Researcher: The target is the putative pre-16S rRNA nuclease of Lachnospira eligens: MRIIGLDVGTKTVGVALSDPLGITAQPFETITRKENNKLRRTYARIEQIISEYDVTEIVVGYPKNMDDTIGERAKACEEFAAALERRTGLPVTLWDERLTTVEADEVLEECGMRRENRKTVIDQLAAVFILRGYMESKQK

The starting binder is a nanobody: EVQLVESGGGLVQPGRSLTLSCAASGFIFDVLFQGWYRQAPGKQRELVAAIVAGVLEYADSVKGRFTISRDNAKNSIYLQMNSLRPEDTALYYCAALLDVESSRYWGQGTQVTVSS

Co-folded model of the target and the binder:
Amino acid sequence: MRIIGLDVGTKTVGVALSDPLGITAQPFETITRKENNKLRRTYARIEQIISEYDVTEIVVGYPKNMDDTIGERAKACEEFAAALERRTGLPVTLWDERLTTVEADEVLEECGMRRENRKTVIDQLAAVFILRGYMESKQK
Amino acid sequence: EVQLVESGGGLVQPGRSLTLSCAASGFIFDVLFQGWYRQAPGKQRELVAAIVAGVLEYADSVKGRFTISRDNAKNSIYLQMNSLRPEDTALYYCAALLDVESSRYWGQGTQVTVSS
Repeated sequence: MRIIGLDVGTKTVGVALSDPLGITAQPFETITRKENNKLRRTYARIEQIISEYDVTEIVVGYPKNMDDTIGERAKACEEFAAALERRTGLPVTLWDERLTTVEADEVLEECGMRRENRKTVIDQLAAVFILRGYMESKQK
Repeated sequence: EVQLVESGGGLVQPGRSLTLSCAASGFIFDVLFQGWYRQAPGKQRELVAAIVAGVLEYADSVKGRFTISRDNAKNSIYLQMNSLRPEDTALYYCAALLDVESSRYWGQGTQVTVSS
């Protein structure tokens, strides 16, 4: 039983999966689409991962503005989460993901990754932060 | 506890090849960062090659000559070093970062010397 964590952007979705033992959040994939409003293939890929890896729970990043207001990105994430719940029948949790991209960029800088190469991994790493935060909130 | 043990260093002639190995214990599959750093005498430690969230990163000075790889069954990473040059002479360290909150783990290092 695994949890999938999603960082939903305009043209990409960063994907993280919990390991089979439920201990760690691992980077998995970045799903790319050519057009912002054409999500059919993106949903299909997520559904395939869910089926292949026996995913039982979904977490979607919820990028509120820094003043706690709800902007266009957060509303798009709400719609994405609702669509996934309808398509999969799985519980979907929105998880506050403010600062996860900043945290991801700091980790990449400490590892010595050049700025021009960070874009290829930052969405997956942000998804890892989202999923890890959610998993820690549920542990006792 | 995480342990990293490097091997495969040595003295080689310019133009030859060498493979470094790093065996890991105490961590679970597919960590956030694994990589190789090197430190030449009198210089700061620098990144050589890394696997970060499945994406490969190389220093410009080694692109096309060095290849990092991972064998999950052996819980090991490797650095294949081809066309070695005297400026590649350094102490080579294996490093890992298990998750975003942990400190980076280091091996003890393995010496590579490229000389006639």

Where is the site?

Modeller: It is mostly helical, running from target Thr100 to Glu136 through a loop at Gly112 to Arg114, with Thr24, Gln26 and Pro27 alongside. Numbering is sequential along each chain, with no antibody scheme. All structures here are computed, and effects on binding are predicted from them rather than measured. The starting nanobody has no reliable pose. Each variant is compared with the template, the best design so far.

Researcher: What does Val55→Leu do in the binder's CDR2 loop?

Modeller: It ranks lower. Leucine adds a carbon, but neither design can be placed reliably, so contacts offer no explanation.

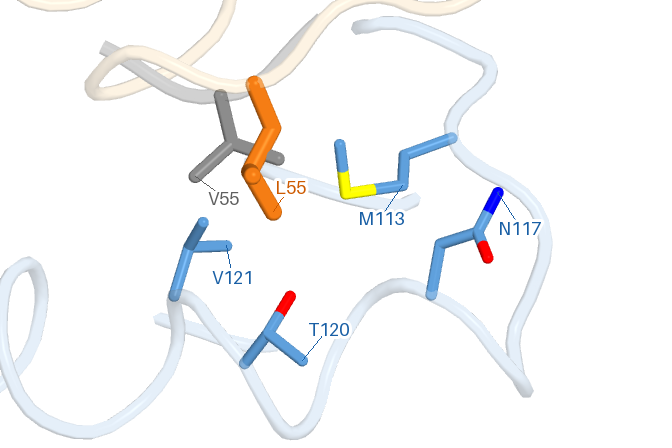
Val55→Leu, with the old side chain gray, the new one orange, and target Met113, Asn117, Thr120 and Val121 blue. Here and below, any dashes link polar atoms that lie close in one sampled model; the description keeps to bonds found in a majority of the models.

Researcher: And Val100→Thr, in CDR3?

Modeller: That comes out behind in the prediction. A hydroxyl replaces a methyl, making the side chain more polar, but with both poses uncertain the cause stays open.

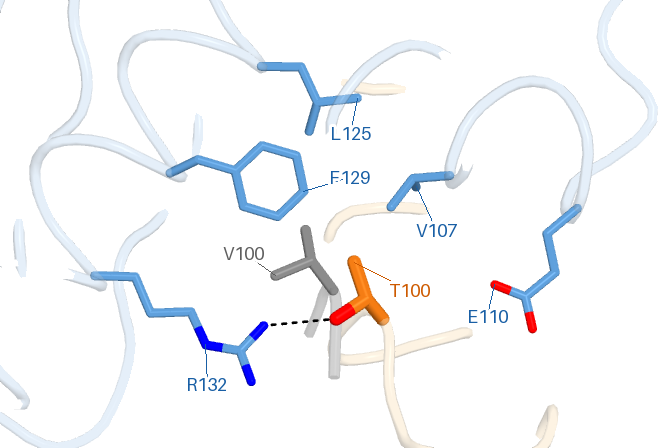
Val100→Thr with target Val107, Leu125, Phe129 and Arg132.

Researcher: How about Asp30→Asn, in CDR1?

Modeller: It ranks higher and becomes the template. The nanobody now has a credible pose, in which Asn30 only grazes target Gln26. The mutation trades a negative charge for a similarly sized amide, though so faint a contact hardly explains the gain.

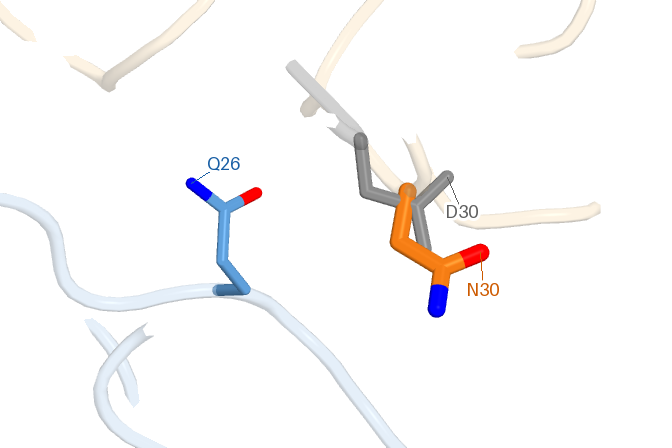
Asp30→Asn with target Gln26.

Researcher: What happens with Glu57→Asp, in CDR2?

Modeller: It ranks about level, so Glu57 stays. Both acids rest against target Met113 and hydrogen-bond to Asn117. The shorter one exchanges a salt bridge with target Arg114 for packing and a hydrogen bond to its backbone. Binder Leu32 and Arg104 also pick up target Pro27 and Cys111, respectively, so gains may offset the loss.

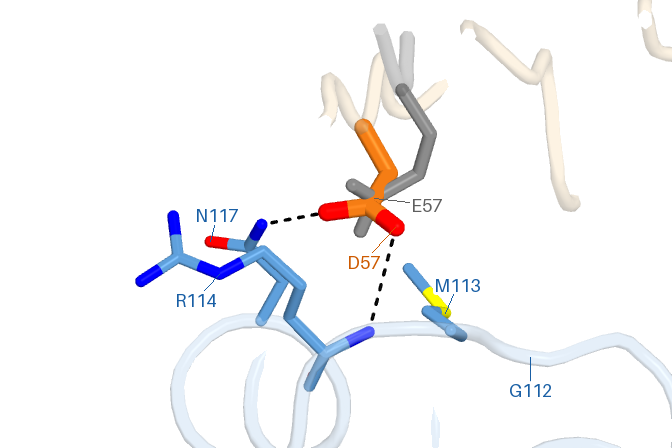
Glu57→Asp with target Gly112, Met113, Arg114 and Asn117.

Researcher: And Val100→Ile?

Modeller: The variant comes out behind. Valine nestles against target Leu125, Val128 and Phe129, whereas with isoleucine the pose becomes uncertain. The extra carbon may fit this hydrophobic patch poorly.

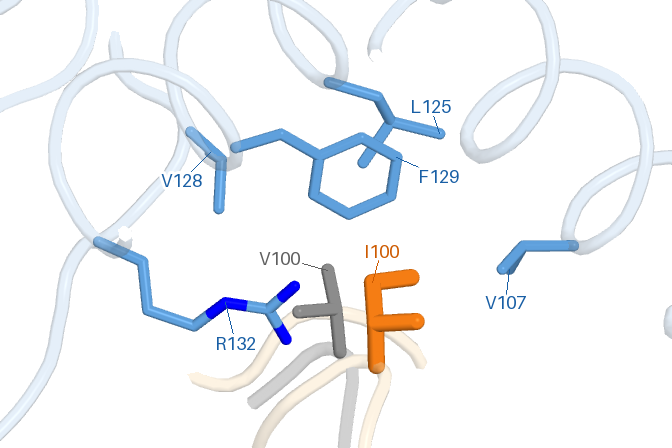
Val100→Ile with target Val107, Leu125, Val128 and Phe129.

Researcher: What about its neighbour, with Asp99→Trp?

Modeller: That ranks far lower. Asp99 only brushes target Arg132, yet the tryptophan variant has no dependable pose. Losing an acid near that arginine could matter, as could forcing a bulky ring into CDR3, but the contacts cannot settle it.

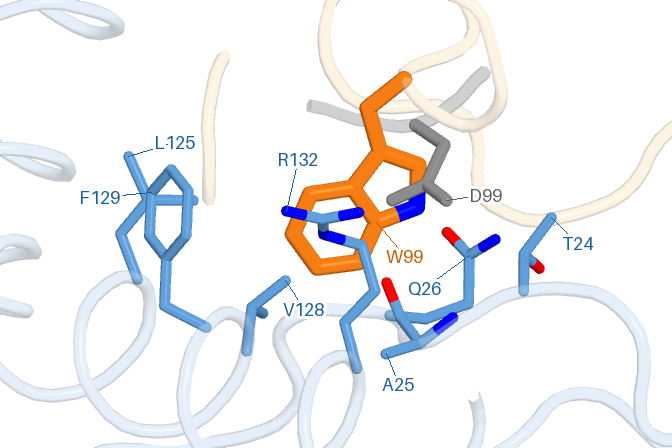
Asp99→Trp laid onto the earlier design's pose, with target Gln26, Leu125, Phe129 and Arg132.

Researcher: How does Val52→Ala fare in CDR2?

Modeller: It comes out ahead in the prediction and is carried forward with Asn30. Although smaller, alanine keeps target Met113 and adds Val121. Binder Phe33 gains target Leu108 and Met113, and binder Ala53 moves from target Pro27 to Leu125. Binder Leu32 and Val100 lose target Leu125 and Phe129, respectively. Less bulk may let the nanobody settle differently against this hydrophobic surface.

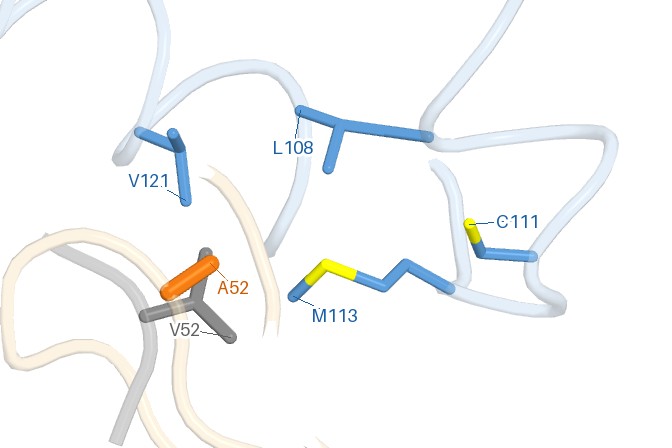
Val52→Ala with target Leu108, Cys111, Met113 and Val121.

Researcher: What does Asn30→Glu do?

Modeller: The ranking is essentially unchanged, and Asn30 remains. In this template asparagine skims target Arg132, while glutamate skims both Arg132 and Gln26. Since an acid is tolerated here, charge removal alone is a doubtful explanation for asparagine's advantage over aspartate.

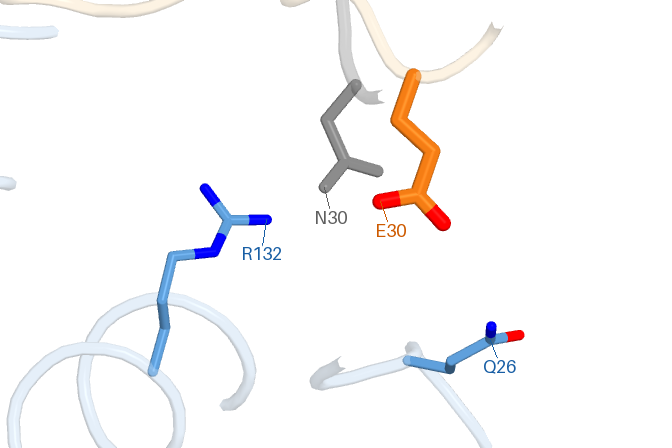
Asn30→Glu with target Gln26 and Arg132.

Researcher: And Glu57→Asp on the template carrying Ala52?

Modeller: It ranks about level again and is not adopted. This time both acids form the salt bridge to target Arg114 and hydrogen-bond to its backbone and to Asn117. Binder Leu56 loses its backbone hydrogen bond to target Asn117, without evident cost. Either acid seems able to serve this polar patch.

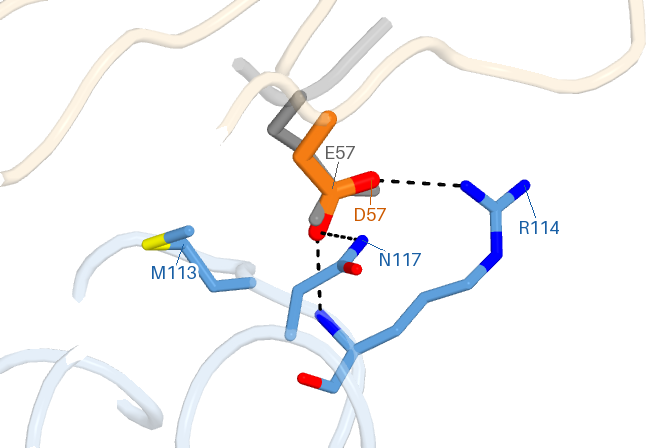
Glu57→Asp with target Met113, Arg114 and Asn117.

Researcher: What about Glu101→Tyr, in CDR3?

Modeller: This variant ranks higher and takes over as the template. Glutamate has no lasting contact, whereas tyrosine lies against target Glu103, Arg132 and Glu136 and hydrogen-bonds to Glu103. A neutral ring with a hydroxyl plausibly suits those two acids better than another acid does.

In CDR1, Phe29 now meets target Gln26, and binder Asn30 forms a backbone hydrogen bond with it. Binder Leu32 also replaces Phe33 against target Leu108, so the benefit may be spread across loops.

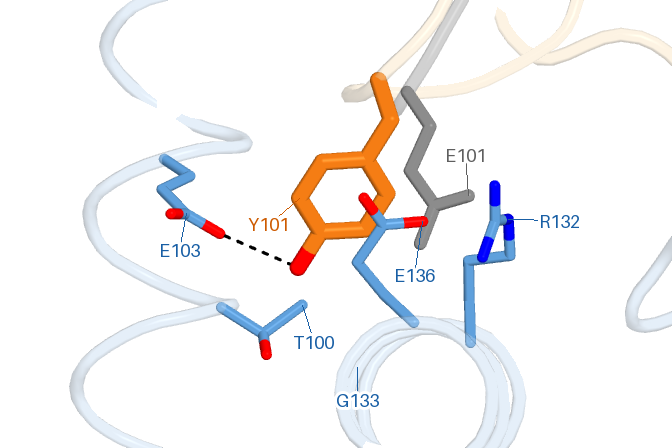
Glu101→Tyr, with the old binder laid onto the new pose, and target Glu103, Arg132 and Glu136.

Researcher: How does Val100→Leu compare?

Modeller: It comes out roughly even, so Val100 stays. Leucine keeps valine's current partners, target Ala104 and Phe129, and adds Val107. However, binder Phe29, Leu32 and Leu97 lose target Gln26, Leu108 and Val107, respectively, perhaps cancelling that gain. The isoleucine and threonine results belong to earlier templates, so they are not directly comparable.

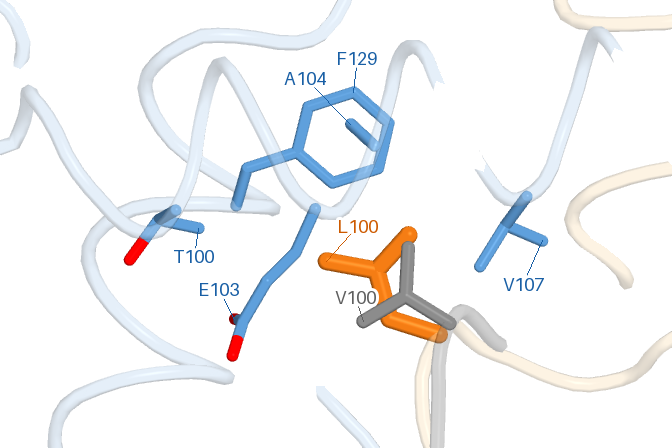
Val100→Leu with target Ala104, Val107 and Phe129.

Researcher: And Asn30→His?

Modeller: Neither design comes out clearly ahead, and the template stands. Histidine preserves the backbone hydrogen bond to target Gln26 and adds contact with Pro27. A backbone bond needs no particular side chain, which may explain the tolerance.

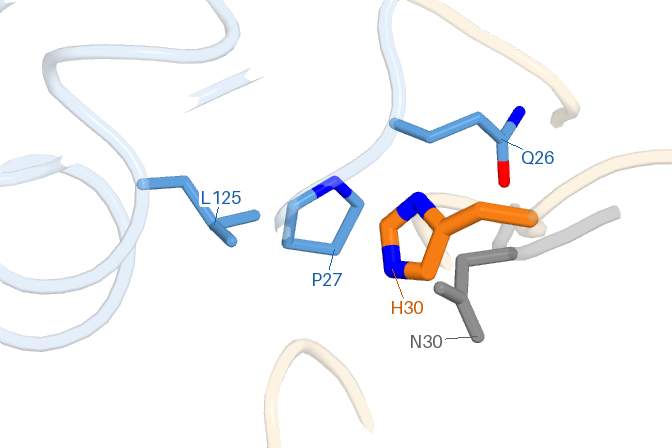
Asn30→His with target Gln26, Pro27 and Leu125.

Researcher: What happens with Phe29→Gly, in CDR1?

Modeller: It falls behind in the prediction. The ring leans on target Gln26, which glycine scarcely reaches, and binder Asn30 loses its backbone hydrogen bond there too. The ring may both supply packing and hold the loop in position.

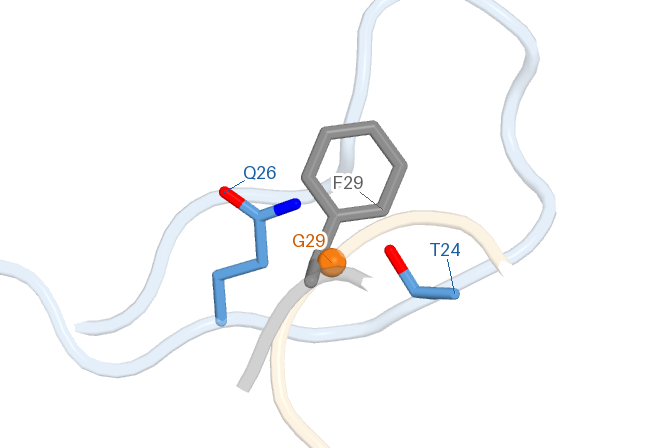
Phe29→Gly with target Thr24 and Gln26.

Researcher: And Phe29→Ser?

Modeller: Serine also ranks lower. It makes no persistent target contact, and the bond from binder Asn30 to target Gln26 again disappears. Binder Leu32 and Asp99 lose their packing against target Phe129 and Arg132, respectively. Together, the two replacements suggest that the missing ring matters, beyond any flexibility peculiar to glycine.

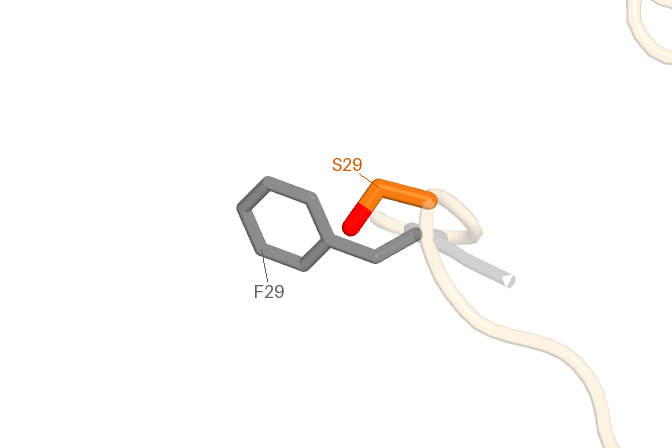
Phe29→Ser, with the old binder laid onto the new pose and no target residue close enough to draw.

Researcher: What does Tyr101→Asn do?

Modeller: It comes out behind, so Tyr101 is kept. Asparagine holds none of tyrosine's contacts with target Glu103, Arg132 and Glu136. Binder Phe29 and Asn30 lose their interactions with target Gln26, and binder Asp99 its salt bridge to target Arg132, although binder Phe33 regains target Leu108. A neutral polar group appears insufficient without tyrosine's reach and broad surface.

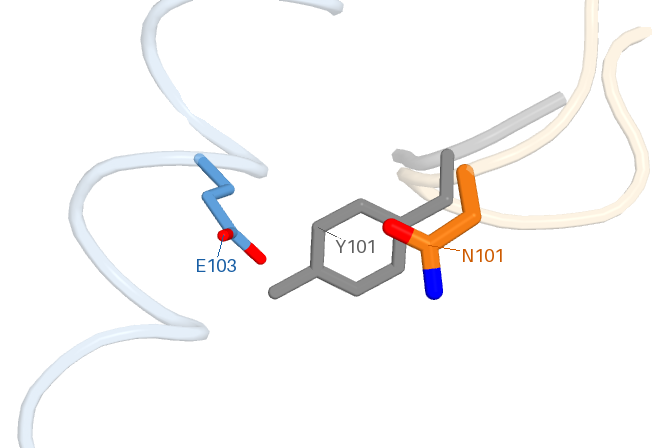
Tyr101→Asn, with the old binder laid onto the new pose, and target Glu103.

Researcher: Which design is best overall?

Modeller: Asp30→Asn + Val52→Ala + Glu101→Tyr ranks far higher than the start, with moderate confidence in its predicted interface. Its sequence is: EVQLVESGGGLVQPGRSLTLSCAASGFIFNVLFQGWYRQAPGKQRELVAAIAAGVLEYADSVKGRFTISRDNAKNSIYLQMNSLRPEDTALYYCAALLDVYSSRYWGQGTQVTVSS

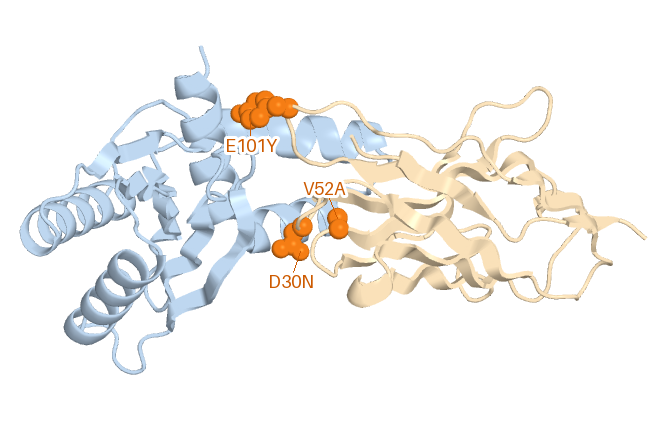
The whole final complex, with the target pale blue, the binder pale orange, and the side chains from Asp30→Asn + Val52→Ala + Glu101→Tyr as orange spheres.

Researcher: What does this target want from a binder?

Modeller: The predictions favor a closely fitted hydrophobic centre with polar contacts around it. Binder Leu32, Phe33, Ala52, Ala53, Val55, Leu97 and Val100 cover a surface including target Ala104, Val107, Leu108, Met113, Val121, Leu125 and Phe129. On the binder, small alanine is preferred to valine at 52, and either valine or leucine suits 100.

Around target Arg114 and Asn117, either acid serves at binder position 57, supported by backbone hydrogen bonds from its neighbours. Framework Asp60 adds a salt bridge to target Arg114, and framework Tyr37 a hydrogen bond to the backbone of target Cys111, though no variant tests these two.

Elsewhere, the predictions favor tyrosine at binder 101 against target Glu103, Arg132 and Glu136, aspartate at 99 beside target Arg132, and phenylalanine at 29 against target Gln26. Binder position 30 accepts asparagine, glutamate or histidine, with asparagine preferred to aspartate.

They argue most strongly against tryptophan at binder 99, and also against glycine or serine at 29 and glutamate or asparagine at 101. Leucine at 55 and threonine or isoleucine at 100 are disfavored too, though that evidence comes from early templates and uncertain poses.